# Supplementary Note: Mutational Analysis of a VH/VL Interface on a Peptidase Inhibitor Family I36 Protein

## The covered surface and the starting design

The antibody Fv covers a surface that is greasy at its centre and polar at its rim. Phenylalanines, a methionine, a valine and an alanine form the middle; serines, a threonine and two aspartates lie around them. The target is a peptidase inhibitor family I36 protein from Actinomycetes, and the sequence shown may be one domain of it. All structures here are models, and every binding effect is a prediction scored from those modelled interfaces, not a measurement.

Target sequence: MTKKLHAALVTAAAAAALLAAPGASAQAVADGYDRCPADHYCLFSGLDGTGDIVALQDDTPNLAAVGMDDRAKSDWNRTGYWINLWSDADYTGCMAVTSPGGKGNFFSSFRDFFSSVEIDEPNGMSC

Starting design, VH and VL: VH: EVQLQQSGPELEKPGASVKISCKASGYFFTGFQINWVKQSNGKSLEWIGNILPVLDVTSYNQKFKGRATLTVDKSSSTAYMQLKSLTSEDSAVYYCARAEMHQLFFDYWGQGTTLTVSS VL: DIQMTQSPASLSASVGETVTITCRASKNIKNYLAWYQQKQGKSPQLLVYNADNLAEGVPSRFSGSGSGTQFSLKINSLQPEDFGSYYCQHYYDDLYTFGGGTKLEIK

Predicted structure:
Amino acid sequence: MTKKLHAALVTAAAAAALLAAPGASAQAVADGYDRCPADHYCLFSGLDGTGDIVALQDDTPNLAAVGMDDRAKSDWNRTGYWINLWSDADYTGCMAVTSPGGKGNFFSSFRDFFSSVEIDEPNGMSC
Amino acid sequence: EVQLQQSGPELEKPGASVKISCKASGYFFTGFQINWVKQSNGKSLEWIGNILPVLDVTSYNQKFKGRATLTVDKSSSTAYMQLKSLTSEDSAVYYCARAEMHQLFFDYWGQGTTLTVSS
Amino acid sequence: DIQMTQSPASLSASVGETVTITCRASKNIKNYLAWYQQKQGKSPQLLVYNADNLAEGVPSRFSGSGSGTQFSLKINSLQPEDFGSYYCQHYYDDLYTFGGGTKLEIK
Repeated sequence: MTKKLHAALVTAAAAAALLAAPGASAQAVADGYDRCPADHYCLFSGLDGTGDIVALQDDTPNLAAVGMDDRAKSDWNRTGYWINLWSDADYTGCMAVTSPGGKGNFFSSFRDFFSSVEIDEPNGMSC
Repeated sequence: EVQLQQSGPELEKPGASVKISCKASGYFFTGFQINWVKQSNGKSLEWIGNILPVLDVTSYNQKFKGRATLTVDKSSSTAYMQLKSLTSEDSAVYYCARAEMHQLFFDYWGQGTTLTVSS
Repeated sequence: DIQMTQSPASLSASVGETVTITCRASKNIKNYLAWYQQKQGKSPQLLVYNADNLAEGVPSRFSGSGSGTQFSLKINSLQPEDFGSYYCQHYYDDLYTFGGGTKLEIK
């Protein structure tokens, strides 16, 4: 079966934070990771799921097209699939992987490092 | 199934060096990090350092910097830890352990390698 | 360096009892804390990650809790196979530190 899911860009820009509802004061408003929709792979420009968000459902050969190139510091894989993260666009360069369901901060050497994302099983090639 | 198979027990003299291996199987080796941990007296656990095989990048606990050297052989999915200038305080069990690059807890451990340093 | 203080150092309890082991961090580590079990003569095994998530295959009688600087591992209805040593570990930064361990002995 194909691994393809529809790509959806979700940007939680600072402007959205300026319009926060008055009634959210006591509730931990989606403080980071909770902004990631179900069945999406989300990249965050901040640690702990903070900053800008990109929510992906399909192969993304160029993270620059969605504003996340060399900016991701944390992620949440809410898909049921492995995710290959590549240092360069078009699934090239060095590859790291994230397991289904995995959530957290990239180890420091992998922060601000990735340029493309592929929904595929790990294939054994890396730099 | 994920496995980390370590080399067998080592017996060394003070001042010598040792190299312990950790062969990984059952997963995409270069997509994960390998960590090394020392267990002294069957109790205390100390992190020695890690290596990111995909980037060939290492980080070390300051206590072991200069004496420990972490390397990998990607073609054989094997990580190595070399420890130089051995003393009796290096007598311990040494473990390798796996972590993802964004889930940094150690999800799988090798069986351990006992090092005995005696004159 | 973040210090991890684990208590008690040893603990004796009977089968069927509930025990709690605590771990205190010298700095706020959010929820970046794991618990490991080490049975006699074996390597450590992951029990809990991110403070309160059970690793796959871990019995539901184990639970983790806490955030920030104080954390607990609770074992309900203690079983004979639960004896051994327990360690907490943080992974808040790139320098990992373990607690001193708790030896759990079954009476």

Residues are numbered sequentially along each chain as shown, not by an antibody scheme.

In the starting model, VH does most of the work. Phe28 and Phe32 of CDR-H1 lie against target Met95, Val97, Trp82, Pro122 and Gly124. Leu52, Val54 and Leu55 of CDR-H2 cover target Phe107, Phe110, Phe113 and Cys94. In CDR-H3, Met101 sits on target Ala96, Val97 and Phe110, while Glu100 and His102 hydrogen-bond to target Ser99 and Asp75. VL adds a smaller polar edge: Lys30 and Tyr32 meet target Asp48, and Asp94 meets Phe107 and Ser108.

## VL Asp94Ala

VL Asp94, in CDR-L3, rests against target Phe107 and hydrogen-bonds to Ser108. Replacing it with alanine reduces predicted binding, and the template is unchanged. Ala94 keeps no steady contact with the target. The likely reason is that a methyl group cannot replace the hydrogen bond made by the carboxylate.

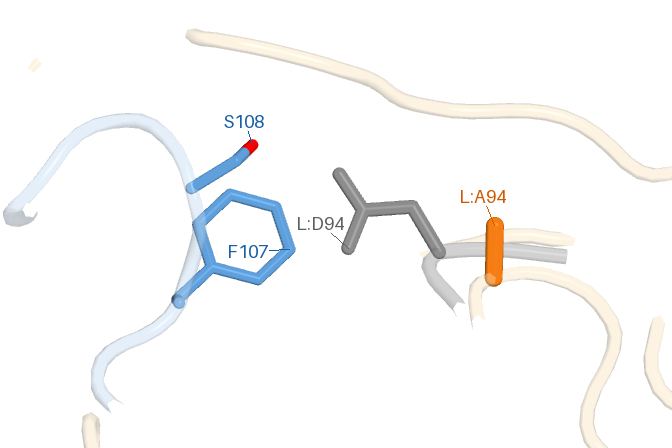
VL Asp94Ala near target Phe107 and Ser108, with the old side chain in gray, the new one in orange and target residues in blue. In every panel, a dashed line is a polar contact in that particular model; the text goes by what most predictions agree on, which may be fewer bonds.

## VH Phe28Trp + Ser59Ile

VH Phe28, in CDR-H1, touches target Met95, Val97, Pro122 and Gly124. VH Ser59, in CDR-H2, only grazes Phe107. With both mutations the modelled interface improves, and the double mutant becomes the template. Trp28 now contacts Met95, Pro122, Asn123 and Gly124, Ile59 lies against Phe107, and VH Gln33 also reaches Phe107. Added apolar surface at both sites probably helps, though the two contributions are not separated.

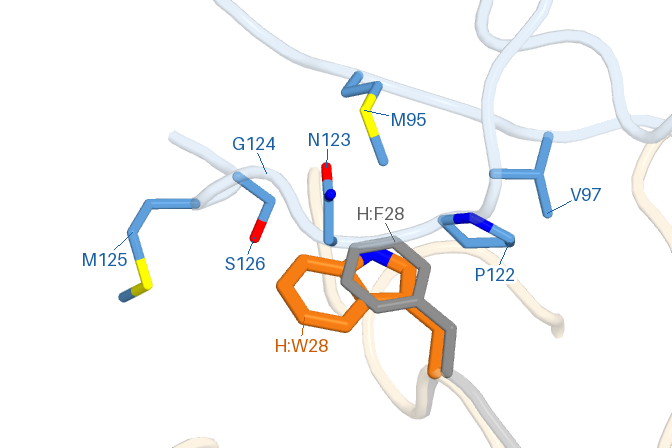
VH Phe28Trp beside target Met95, Pro122, Asn123 and Gly124.

## VH Gln33Arg

VH Gln33, in CDR-H1, contacts target Phe107. Its mutation to arginine makes the modelled interface deteriorate sharply, so Gln33 stays in the template. Arg33 still touches Phe107, and VH Val54 gains a contact with Cys127, so the contact list alone does not show the loss. One plausible cause is the cost of placing a full positive charge against an aromatic ring with no acidic partner recorded.

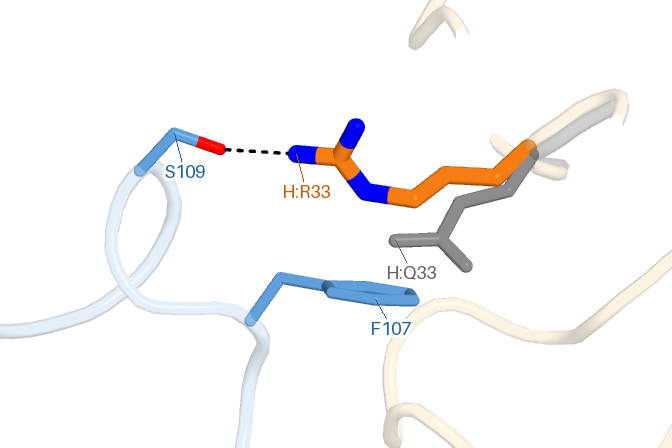
VH Gln33Arg near target Phe107 and Ser109.

## VH Met101Trp + Gln103Trp

Both residues lie in CDR-H3. VH Met101 covers target Leu85, Ala96, Phe106, Phe110 and Phe114, and its backbone hydrogen-bonds with that of Phe107. VH Gln103 hydrogen-bonds to Ser99 and touches Gly102. This double mutant underperforms the template in silico by a wide margin and is not carried forward. Trp101 keeps a broad apolar contact and gains a hydrogen bond to the Val97 backbone, but the backbone pairing with Phe107 disappears. Trp103 retains only Gly102. VH Lys74 loses its bond to the Cys127 backbone, and His102 loses some packing. Two bulky indoles may be more than this crowded loop can absorb, but the pair cannot be untangled.

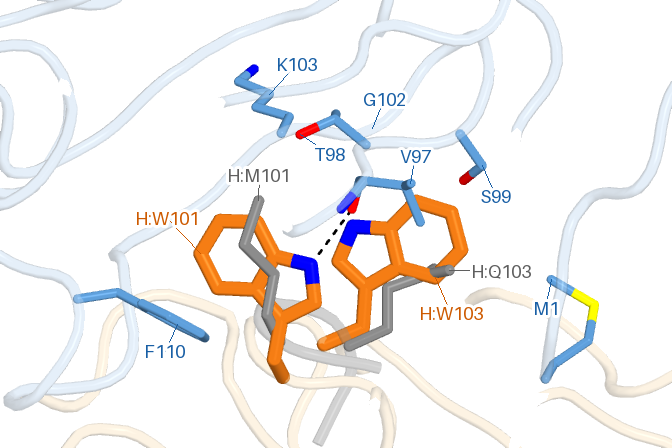
VH Met101Trp and Gln103Trp near target Val97, Ser99, Gly102 and Phe110.

## VH Met101Phe + His102Asn

Met101 has the contacts just described. Its neighbour VH His102 hydrogen-bonds to target Asp75 and Thr98 and also packs against Gly102 and Phe106. Mutating both gives a mutant that outperforms the template in silico and replaces it. Phe101 keeps all the earlier contacts, including the backbone pairing with Phe107, and adds Val97 and Thr98. Asn102 preserves both hydrogen bonds with a smaller side chain. An aromatic ring among apolar neighbours is a reasonable explanation, although the share owed to Asn102 is unknown.

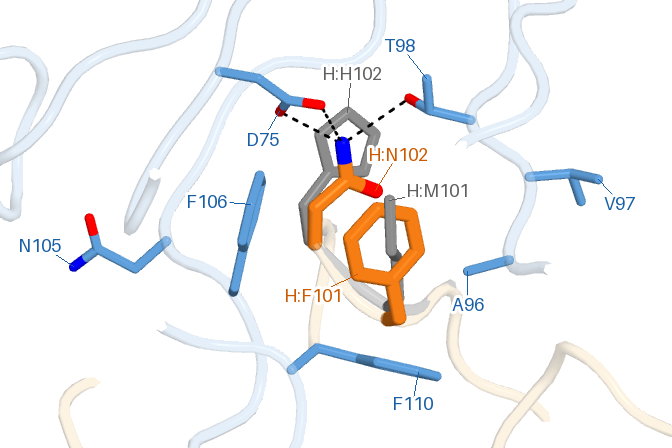
VH Met101Phe and His102Asn near target Asp75, Val97, Thr98 and Phe110.

## VH Leu55Val + Phe101Leu

VH Leu55, in CDR-H2, contacts target Cys94, Ser109, Phe110 and Phe113; Phe101 fills the apolar centre. Shortening the first and removing the ring from the second reduces predicted binding, and both original residues are retained. Val55 keeps only Cys94 and Phe113, while Leu101 gives up Leu85, Val97 and Thr98. VH Val57 also loses Ser109, and Val54 gains Met95. Less apolar contact fits the result, without showing which mutation matters more.

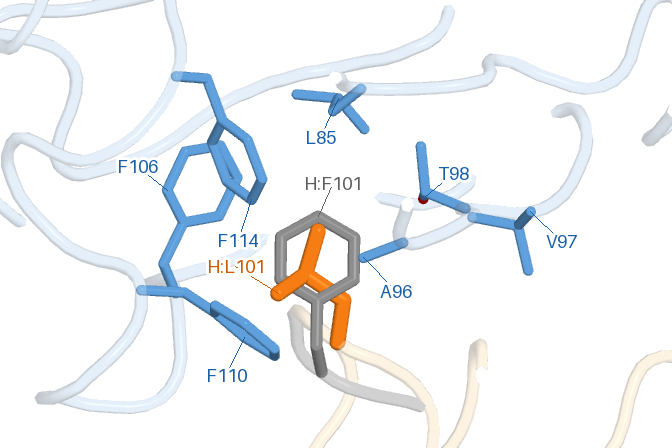
VH Phe101Leu among target Leu85, Ala96, Val97, Phe106 and Phe110.

## VH Leu55Gln + Asn102Lys

Here Leu55 is exchanged for a polar amide, and Asn102, which hydrogen-bonds to target Asp75 and Thr98, for a charged lysine. The modelled interface is far poorer, leaving the template as it was. Lys102 does form a salt bridge with Asp75 and keeps its bond to Thr98, but Gln55 touches only Phe113. VH Gln103 exchanges its Ser99 bond for a backbone pairing with Asn105. A polar group in the greasy patch under position 55 may outweigh the new salt bridge, though the mutations were not tested apart.

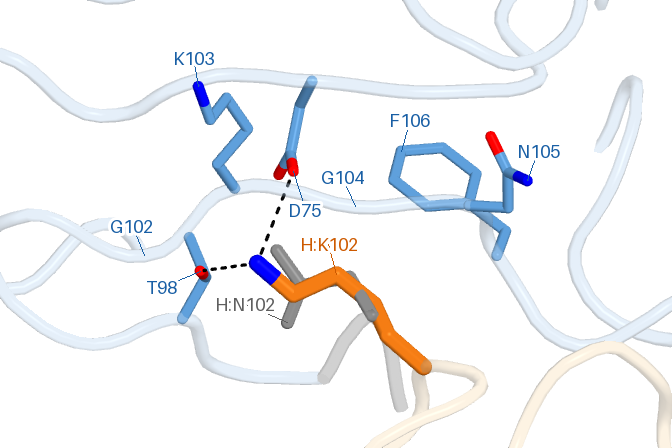
VH Asn102Lys near target Asp75, Thr98, Asn105 and Phe106.

## VH Leu52Pro

VH Leu52, in CDR-H2, packs against target Phe107 and Phe110. As a single mutation to proline, this change improves predicted binding and is carried into the template. Pro52 itself touches only Phe110. Elsewhere, the VH Gly31 backbone pairs with that of Val97, VL Tyr32 exchanges a hydrogen bond with Asn105 for one with Tyr33, and VL Asp94 gains a bond to the Ser108 backbone. The benefit therefore does not come from more contact at position 52; a stiffer loop is one possible explanation.

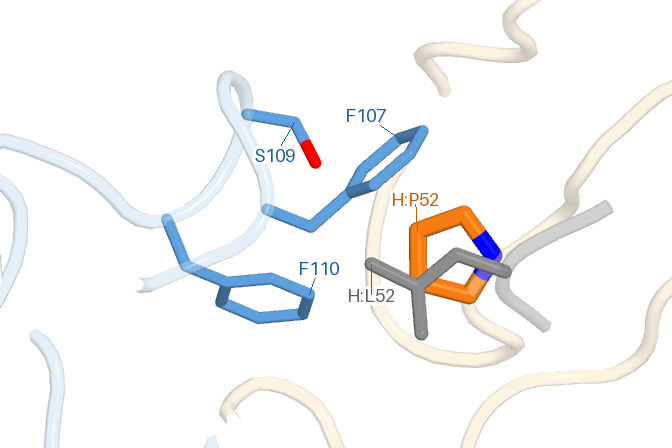
VH Leu52Pro near target Phe107, Ser109 and Phe110.

## VH Asn50Tyr + Phe101Glu

VH Asn50, in CDR-H2, touches target Phe107, and Phe101 occupies the apolar centre. Changing them to tyrosine and glutamate causes a severe predicted loss, and neither mutation is kept. Tyr50 still meets Phe107. Glu101 retains its backbone pairing but contacts only Ala96 and Phe110 through packing. A negative charge is a poor match for these apolar neighbours and probably contributes, whatever Tyr50 adds or costs.

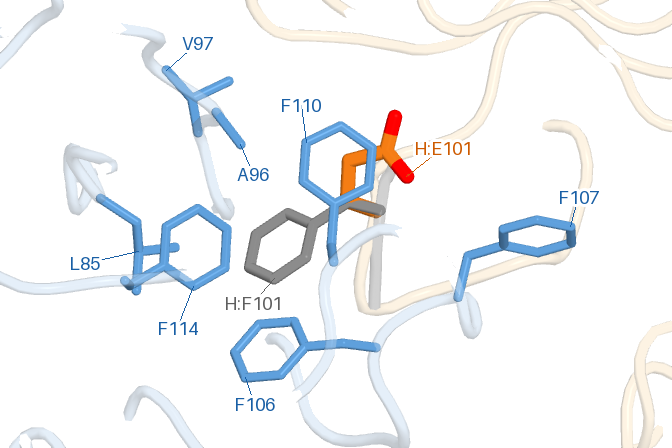
VH Phe101Glu among target Leu85, Ala96, Phe106, Phe110 and Phe114.

## VH Gly31Glu + Phe101Pro

VH Gly31, in CDR-H1, contributes the backbone pairing with target Val97; Phe101 is as before. The double mutant falls far behind the template in silico and is set aside. Glu31 packs on Met95 and Val97 and hydrogen-bonds to the Gly124 backbone, but the Gly31 pairing is gone. Pro101 keeps the backbone bond to Phe107 yet touches only Ala96, Val97 and Phe110. VH Asn102 and VL Asp94 each lose a hydrogen bond as well. The smaller, non-aromatic side chain at 101 is a likely contributor.

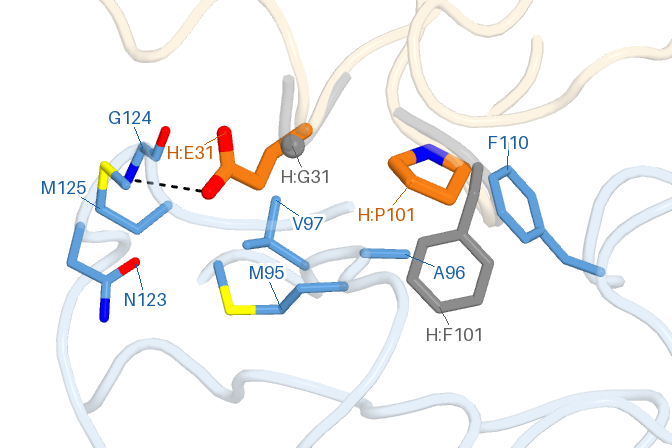
VH Gly31Glu and Phe101Pro near target Met95, Val97, Phe110 and Gly124.

## VH Trp28Phe + Phe101Met

This mutant returns two positions to their starting residues. Trp28 contacts target Met95, Pro122, Asn123 and Gly124, and Phe101 spans the centre. Predicted binding is reduced, and the template keeps both aromatic residues. Phe28 touches the same four residues as Trp28, while Met101 loses Val97 and Thr98. The smaller contact surface at 101 agrees with the outcome, but a cost at 28 cannot be excluded.

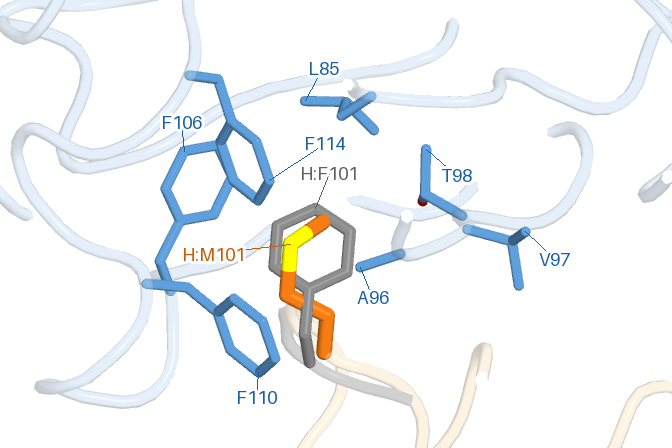
VH Phe101Met near target Leu85, Val97, Thr98, Phe106 and Phe110.

## VH Leu55Met + Leu104Phe

Leu55 now covers target Ser109, Phe110 and Phe113, and VH Leu104, in CDR-H3, rests on Phe107. Together these mutations make the modelled interface much worse, and the template stands. Phe104 gains Asn105 and Phe106, but Met55 leaves its patch and comes only marginally near Cys127. Hydrogen bonds from Gly31, Asn102 and Gln103 also vanish. Similar polarity evidently does not guarantee a similar fit; which mutation disturbs the interface is unclear.

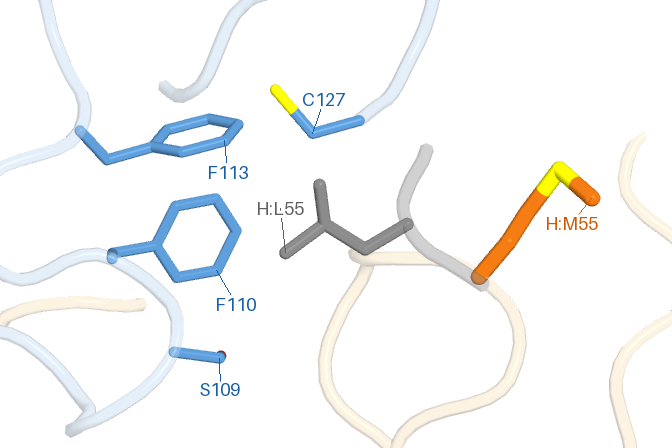
VH Leu55Met near target Ser109, Phe110, Phe113 and Cys127.

## VH Asn50Leu

Asn50 is tested alone here, again starting from its contact with target Phe107. The leucine mutant underperforms in silico, so asparagine remains. Leu50 makes the same recorded contact, and nothing else in the contacts explains the deficit.

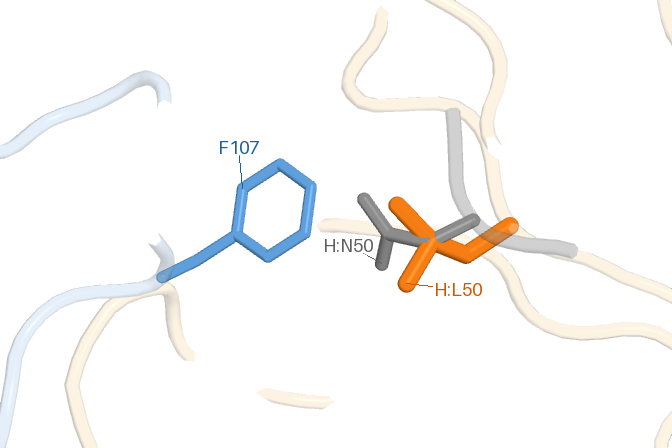
VH Asn50Leu beside target Phe107.

## VH Trp28Pro + VL Tyr32Arg

Trp28 holds its four-residue contact, while VL Tyr32, in CDR-L1, hydrogen-bonds to target Tyr33 and Asp48. Mutating both reduces predicted binding, and neither change is adopted. Pro28 hardly meets the target, coming near only Val97. Arg32 forms a salt bridge with Asp48 but loses Tyr33, and VL Lys30 no longer packs on Asp48. Loss of the large aromatic surface at 28 is a plausible factor, with the effect of Arg32 unresolved.

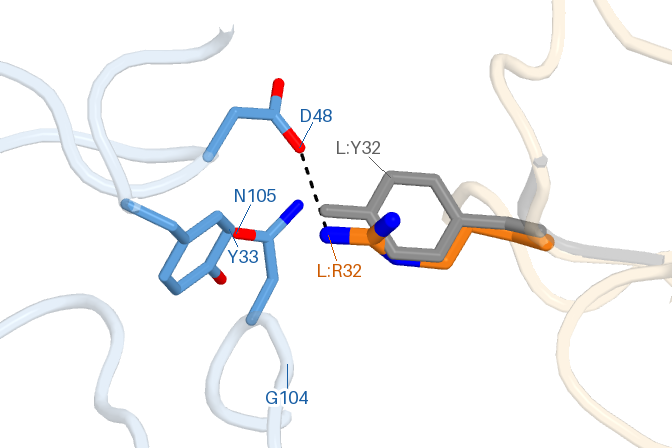
VL Tyr32Arg near target Tyr33, Asp48 and Asn105.

## The final design

The best design overall carries five VH mutations, Phe28Trp, Leu52Pro, Ser59Ile, Met101Phe and His102Asn, with VL unchanged. Its predicted binding is far better than that of the starting design, and its modelled interface is confident.

Final design, VH and VL: VH: EVQLQQSGPELEKPGASVKISCKASGYWFTGFQINWVKQSNGKSLEWIGNIPPVLDVTIYNQKFKGRATLTVDKSSSTAYMQLKSLTSEDSAVYYCARAEFNQLFFDYWGQGTTLTVSS VL: DIQMTQSPASLSASVGETVTITCRASKNIKNYLAWYQQKQGKSPQLLVYNADNLAEGVPSRFSGSGSGTQFSLKINSLQPEDFGSYYCQHYYDDLYTFGGGTKLEIK

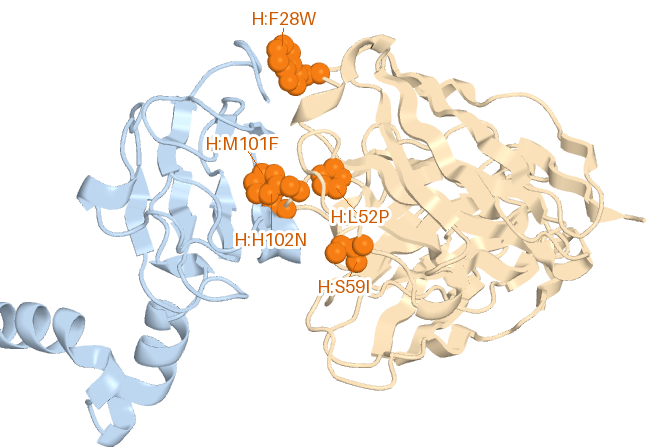
The whole final complex, with the target in pale blue, the binder in pale orange and the side chains that differ from the start as orange spheres.

## What this target wants from a binder

The predictions favor a large aromatic residue at VH 101, set among target Leu85, Ala96, Val97, Phe106, Phe110 and Phe114. Phenylalanine is the best residue tried; leucine, methionine, glutamate and proline all accompany losses, though always beside a second mutation. At VH 55, leucine suits the patch around Phe110 and Phe113 better than valine, glutamine or methionine, with the same caveat. Tryptophan at VH 28 is favored against Met95 and Pro122, again only from paired mutations.

The single mutations speak more plainly. Proline is preferred to leucine at VH 52, asparagine to leucine at VH 50, and glutamine to arginine at VH 33, where a positive charge is best avoided. At the rim, VL Asp94 should keep its hydrogen bond to Ser108. A compact polar residue at VH 102 serves Asp75 and Thr98, and a salt bridge there did not rescue its double mutant. Overall, the predictions favor apolar, well-fitted side chains at the centre, hydrogen-bonding ones at the edge, and caution with charge or extra bulk in CDR-H3.